Scientist: The target is a DNA packaging protein, with this sequence: MTAFLEVDAELKRTLGFLPDDESLDPQSSARMDSILKAAELYVQNAIGKNDKFYQSDEIKPLYKLACFAITANWFNHPSSAPSSTTAMSLIGQMRGSFDLYESEDQKNGSTSECGSTKPSN

The starting design is a 64-residue minibinder: SPIRAFAESQAELMRRLNTLESPLVFAVSVLQAAREAGEKGEDPWTYKDALKFVSKEVSAWFAQ

Backbone model:
């Protein structure tokens, strides 16, 4: 399981900070980074472990959206549950997509030419 | 495709707002509708088509 999202201008903007927000000191940035890593673990534990799935072009924006939503909720409400109901519903949709991805990945285990063993070399 | 038309309309609504709730509602609404239609075989736009569309629109929303 790999945490790979970063606290960046997109996350800061979604939390309502300006790109150069002076109120976001190093300690608050470190806290936000820790919460984001926890959100990534939460989402990946809820869906399933597969680094390629979350980094795929089709899933990464949705995964990022769910993780950012959970991060925003925890950052502003440290003692509450991780979820908006809408963010939890998005996780549920990705769980369905994960099952399809795992099934298709097993069928298409090779990404290169299946006949590359031809004797021409 | 009624689901594709719905998805396009929802994407326009998403682009008008600058809060995380907007892309969350967009993604869930479109993917749920596409999944239900796909299970019934009622729409030529597949769940995979919907997934690609939603991911592209959410990526664009983050970039704006």

How does it sit on the target?

Colleague: Every structure and outcome here is a computed prediction, with no binding measured in an experiment. The binder mainly uses its second and third helices. On helix 2, L24 lies among the target's L65, A69, T86, A87 and L90, while L31 and R35 reach target Q93. Helix 3 runs from Y47 and K48, which meet target S97 and E104, past target E58 and P61, to F62 beside target F68.

Scientist: What does S55R, in helix 3, do?

Colleague: The design ranks far lower than the start. The binder's serine fits against target E58 and P61 and hydrogen-bonds to the E58 backbone. With arginine there is no reliable pose, plausibly because such a long side chain cannot fit where the chains approach so closely.

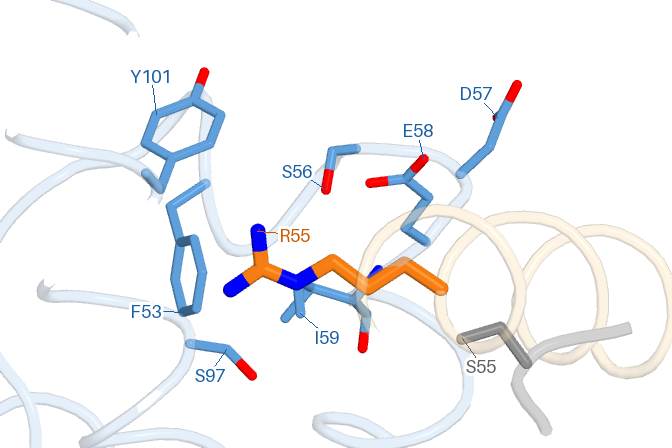
S55R is laid onto the starting pose near target D57, E58 and I59, with the old side chain gray, the new one orange and target residues blue. These views use one predicted model apiece and draw its polar contacts as dashes; only those that persist from model to model count as bonds in the text.

Scientist: And P23Q, in helix 2?

Colleague: Predicted affinity falls sharply. Proline rests against target L65, whereas the glutamine variant cannot be placed with confidence. A longer, polar side chain may be a poor partner for that leucine.

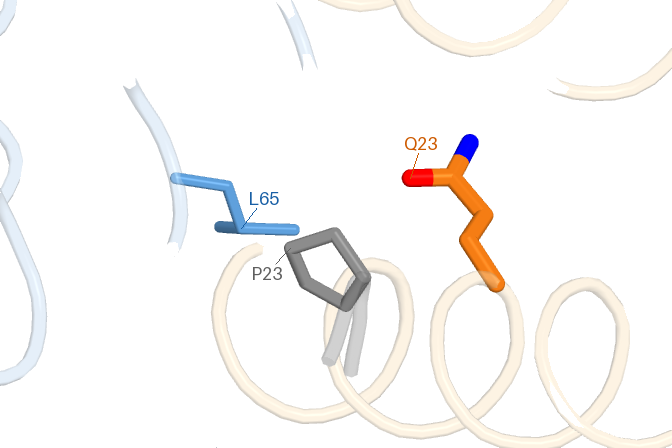
P23Q is laid onto the starting pose beside target L65.

Scientist: What about L24Q, next door?

Colleague: It ranks higher and becomes the current lead. Glutamine keeps the leucine's contacts with target L65 and T86, gives up those with A69 and L90, and hydrogen-bonds to the backbone of A87. Binder Q32 also gains a hydrogen bond to target Q93. The site looks hydrophobic, but it apparently rewards an amide that can reach the backbone.

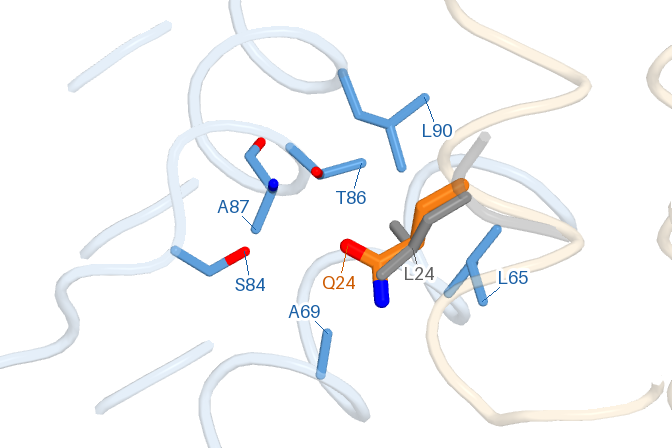
L24Q is shown among target L65, A69, T86, A87 and L90.

Scientist: With Q24 carried forward, how does I3M in helix 1 fare?

Colleague: The ranking is about the same, so I3 stays. Neither side chain makes lasting contact with the target, which fits an uneventful swap of one hydrophobic residue for another.

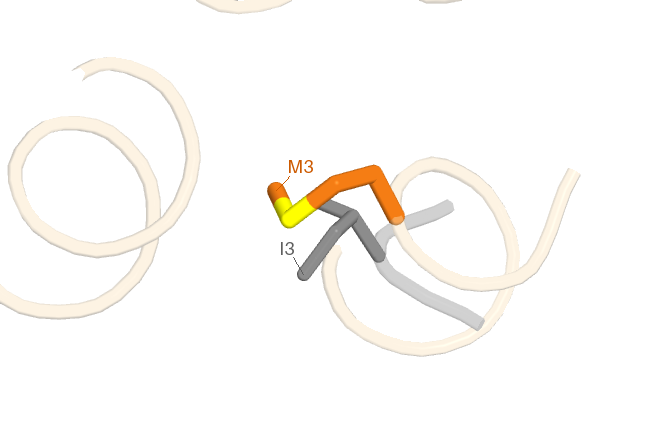
I3M is shown with no target residue close enough to draw.

Scientist: And L17E, in the same helix?

Colleague: That ranks lower than the current lead. Neither leucine nor glutamate steadily touches the target, so the contacts do not explain it. Adding a charge might disturb the binder's own packing.

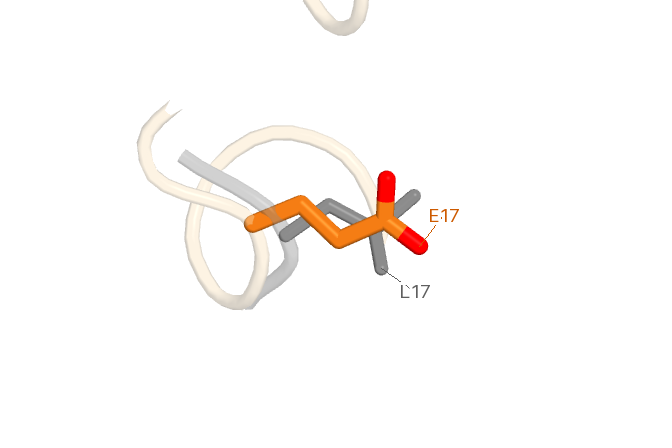
L17E is shown without any target residue in drawing range.

Scientist: What happens with Q32H, in helix 2?

Colleague: Predicted affinity hardly moves, and the mutation is not kept. The hydrogen bond to target Q93 gives way to a glancing touch, and binder K52 loses contact with target E58. Neither interaction seems essential.

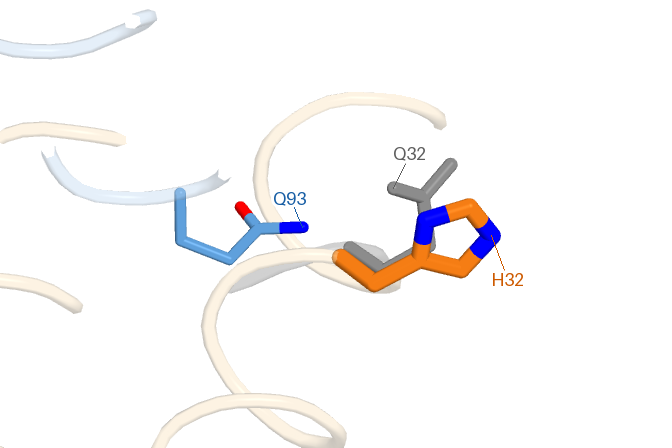
Q32H is shown beside target Q93.

Scientist: What does Q24S do to the current lead?

Colleague: It ranks far lower. Serine still touches target T86, but loses the contact with L65 and the bond to the A87 backbone. Binder E21 also stops packing against T86, and binder Y47 moves its hydrogen bond from target S97 to Q93. Polarity alone seems insufficient: leucine and glutamine both span this site, while serine is probably too short.

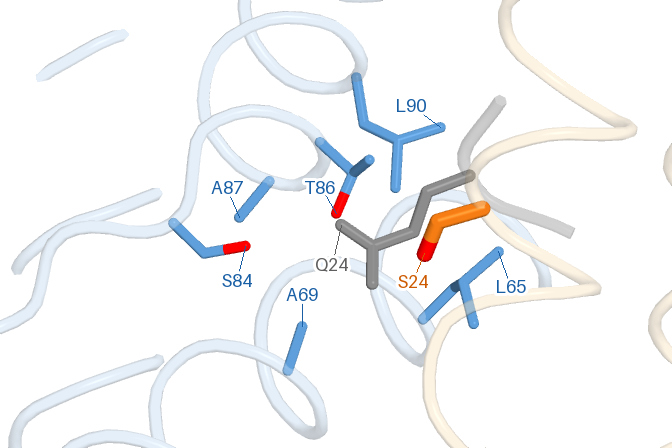
Q24S is shown among target L65, T86, A87 and L90.

Scientist: How about V54W, in helix 3?

Colleague: Predicted affinity falls steeply. Valine only grazes target L62, yet the tryptophan design has no dependable pose. A light contact need not mean there is room for a large ring.

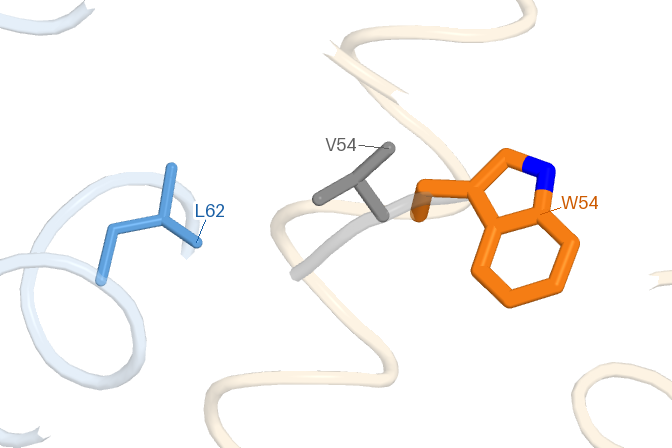
V54W is laid onto the current lead's pose near target L62.

Scientist: And F62S, near the binder's end?

Colleague: This design ranks far below the current lead. Phenylalanine lies against target K64, L65 and F68, with its backbone hydrogen-bonded to target R13. Serine leaves the binding mode uncertain, which suggests that this end of helix 3 needs nonpolar bulk to anchor it.

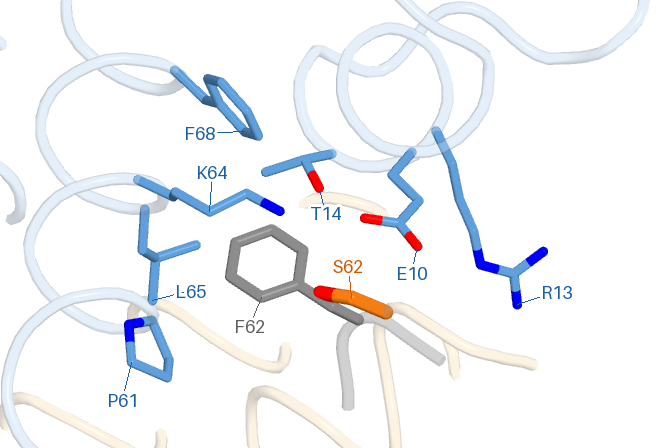
F62S is shown with target R13, K64, L65 and F68.

Scientist: What comes of E21K, at the start of helix 2?

Colleague: There is a large fall in predicted affinity. Glutamate packs against target T86 and hydrogen-bonds to it, while lysine finds no steady partner. Binder Q24 shifts its bond from the target's A87 backbone to T86, and binder Y47 loses its bond to target S97. New contacts from binder L20 to target L15 and G16 evidently do not compensate. A carboxylate can accept a hydrogen bond from threonine, which lysine's charged amine cannot.

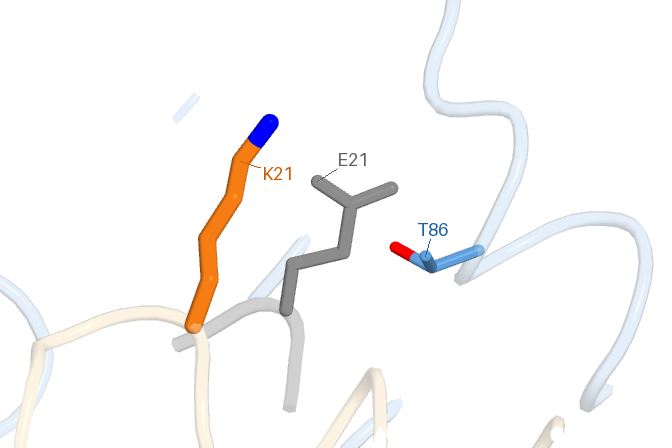
E21K is shown beside target T86.

Scientist: And E21W at that position?

Colleague: It also ranks far lower. Tryptophan loses the hold on target T86, and binder Y47 trades target S97 for Q93. Since a positive and an aromatic replacement both fare badly, losing glutamate's interaction is a likelier cause than charge reversal alone.

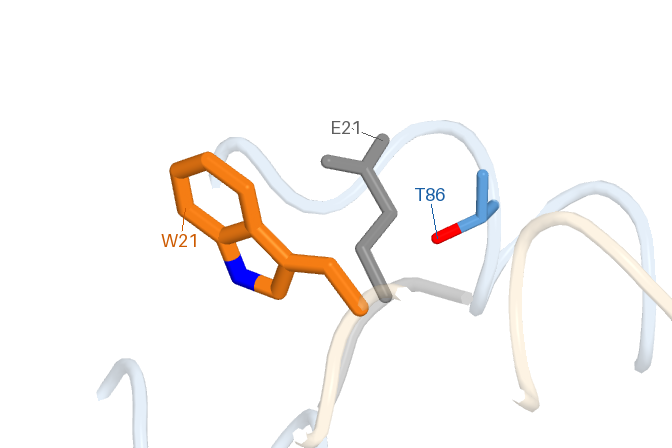
E21W is shown beside target T86.

Scientist: Further along helix 2, what does L31Q do?

Colleague: Predicted affinity falls. Both residues rest against target Q93, so the contacts offer no clear reason. Leucine's nonpolar surface may simply tolerate burial better than an amide does.

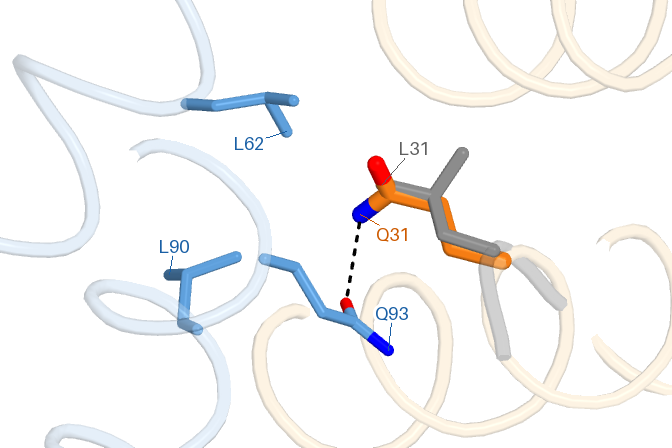
L31Q is shown with target L62, L90 and Q93.

Scientist: And R35T, a turn further on?

Colleague: It ranks about level with the current lead, so R35 remains. Arginine's hydrogen bond to target Q93 dwindles to a faint touch, and binder Q32 loses its bond to that residue too. These bonds may add little because water can satisfy the same groups.

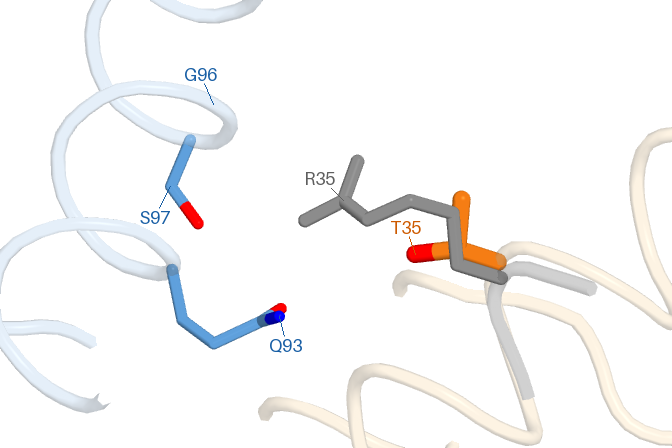
R35T is shown near target Q93, G96 and S97.

Scientist: Back in helix 3, how does V54T fare?

Colleague: The design ranks far lower. Valine's slight contact with target L62 gives way to a complex with no trustworthy pose. Threonine is nearly valine's size, so crowding cannot explain both this and the tryptophan result. The position probably needs to be both compact and nonpolar, perhaps for the binder's own fold.

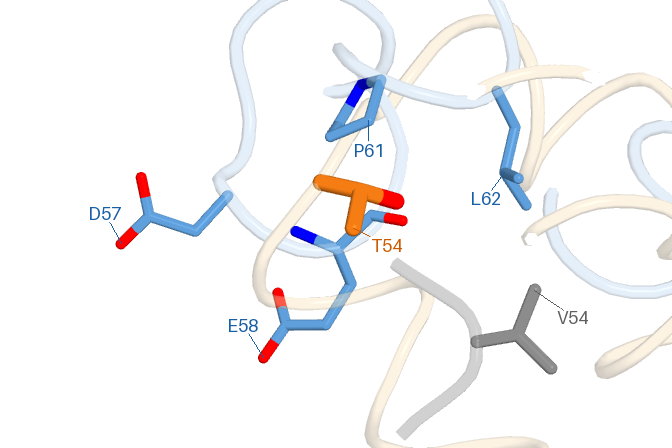
V54T is laid onto the current lead's pose near target E58, P61 and L62.

Scientist: What about L31H, in helix 2?

Colleague: Predicted affinity falls a long way. Histidine stays against target Q93 and even hydrogen-bonds to it, and binder S59 gains contact with target P61. However, binder Q32 loses its bond to Q93, and binder E21 its packing against target T86. Taken with L31Q, this suggests that leucine's shape and hydrophobicity matter more here than an added polar bond.

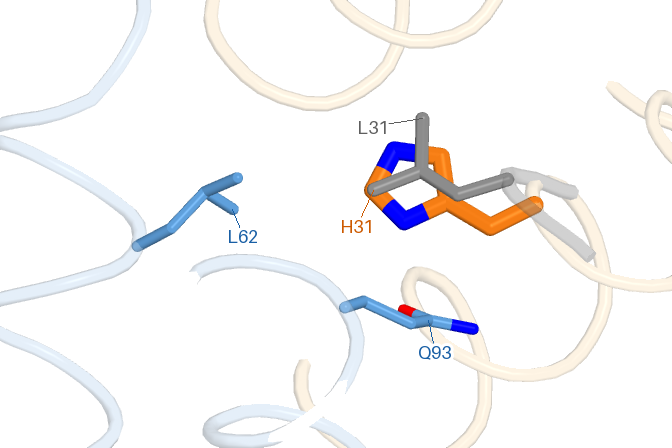
L31H is shown with target L62 and Q93.

Scientist: And F62L, in helix 3?

Colleague: Predicted affinity rises, making this the current lead, with Q24 retained. Leucine keeps the backbone bond to target R13 and the contacts with K64 and F68, but leans on target P61 in place of L65. Binder S59 also settles against P61. It seems to supply the hydrophobic bulk that serine lacks, in a shape that may seat the helix better than the ring does.

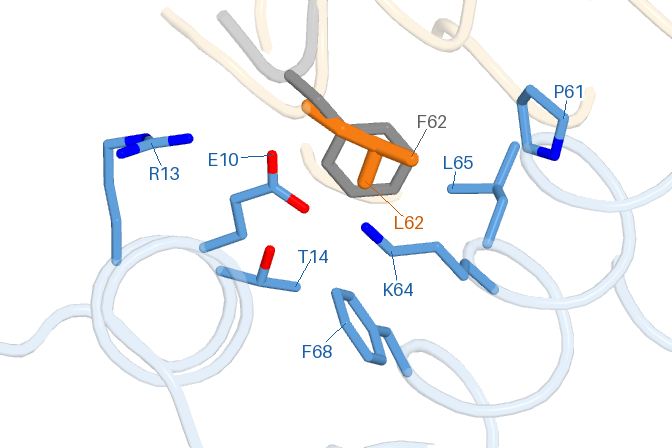
F62L is shown with target R13, P61, K64, L65 and F68.

Scientist: On that background, what does V25Q in helix 2 do?

Colleague: The ranking is essentially unchanged, and V25 stays. Either residue merely brushes target T86, as expected at the rim of an interface.

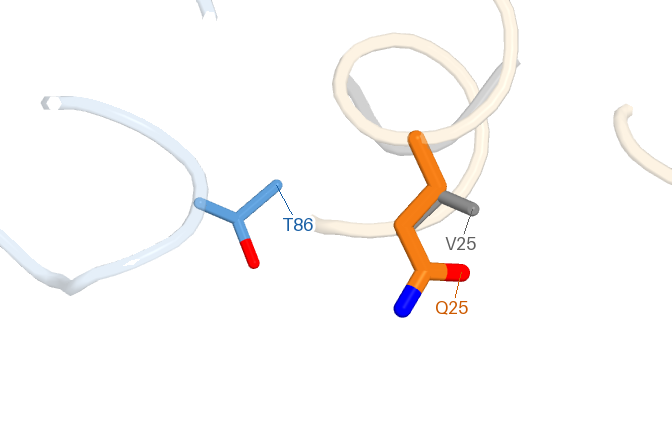
V25Q is shown beside target T86.

Scientist: And P23A, in the same helix?

Colleague: Predicted affinity holds about steady, so the current lead keeps proline. Alanine rests against target L65 just as proline does. Given the glutamine result, a small nonpolar side chain seems to matter more than the ring itself.

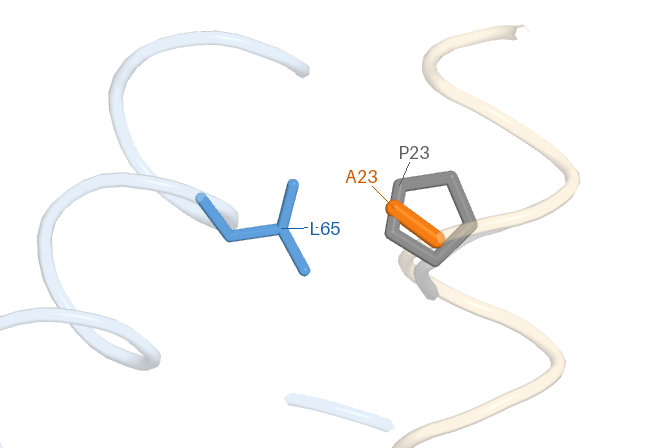
P23A is shown beside target L65.

Scientist: Which design is best overall?

Colleague: The one carrying L24Q and F62L, which ranks far higher than the start and has a confidently predicted interface. Its sequence is: SPIRAFAESQAELMRRLNTLESPQVFAVSVLQAAREAGEKGEDPWTYKDALKFVSKEVSAWLAQ

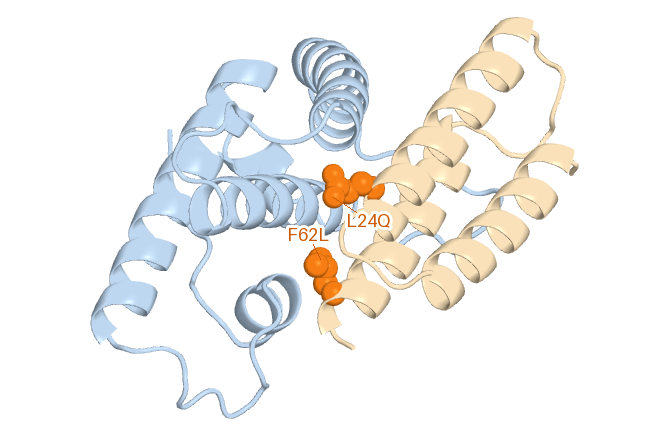
The whole final complex is shown with the target pale blue, the binder pale orange, and the side chains from L24Q and F62L as orange spheres.

Scientist: So what does this target want from a binder?

Colleague: Along binder helix 2, the predictions favor polar groups with the reach to meet specific partners: glutamate at 21 for target T86, and glutamine at 24 for the target's A87 backbone. They also favor a small nonpolar residue at 23 against target L65, and leucine at 31 against target Q93.

Along helix 3, they favor valine at 54, a small serine at 55 bonding to the backbone of target D57 and E58, and leucine at 62 among target P61, K64 and F68. Binder Y47 bonds to target S97 and binder K48 forms a salt bridge with target E104, though no mutation tests either directly.

Binder positions 3, 25, 32 and 35 tolerate the replacements tried. The predictions argue against long or bulky residues at 23, 54 and 55, polar ones at 17, 31, 54 and 62, shortening Q24, and giving up the glutamate at 21.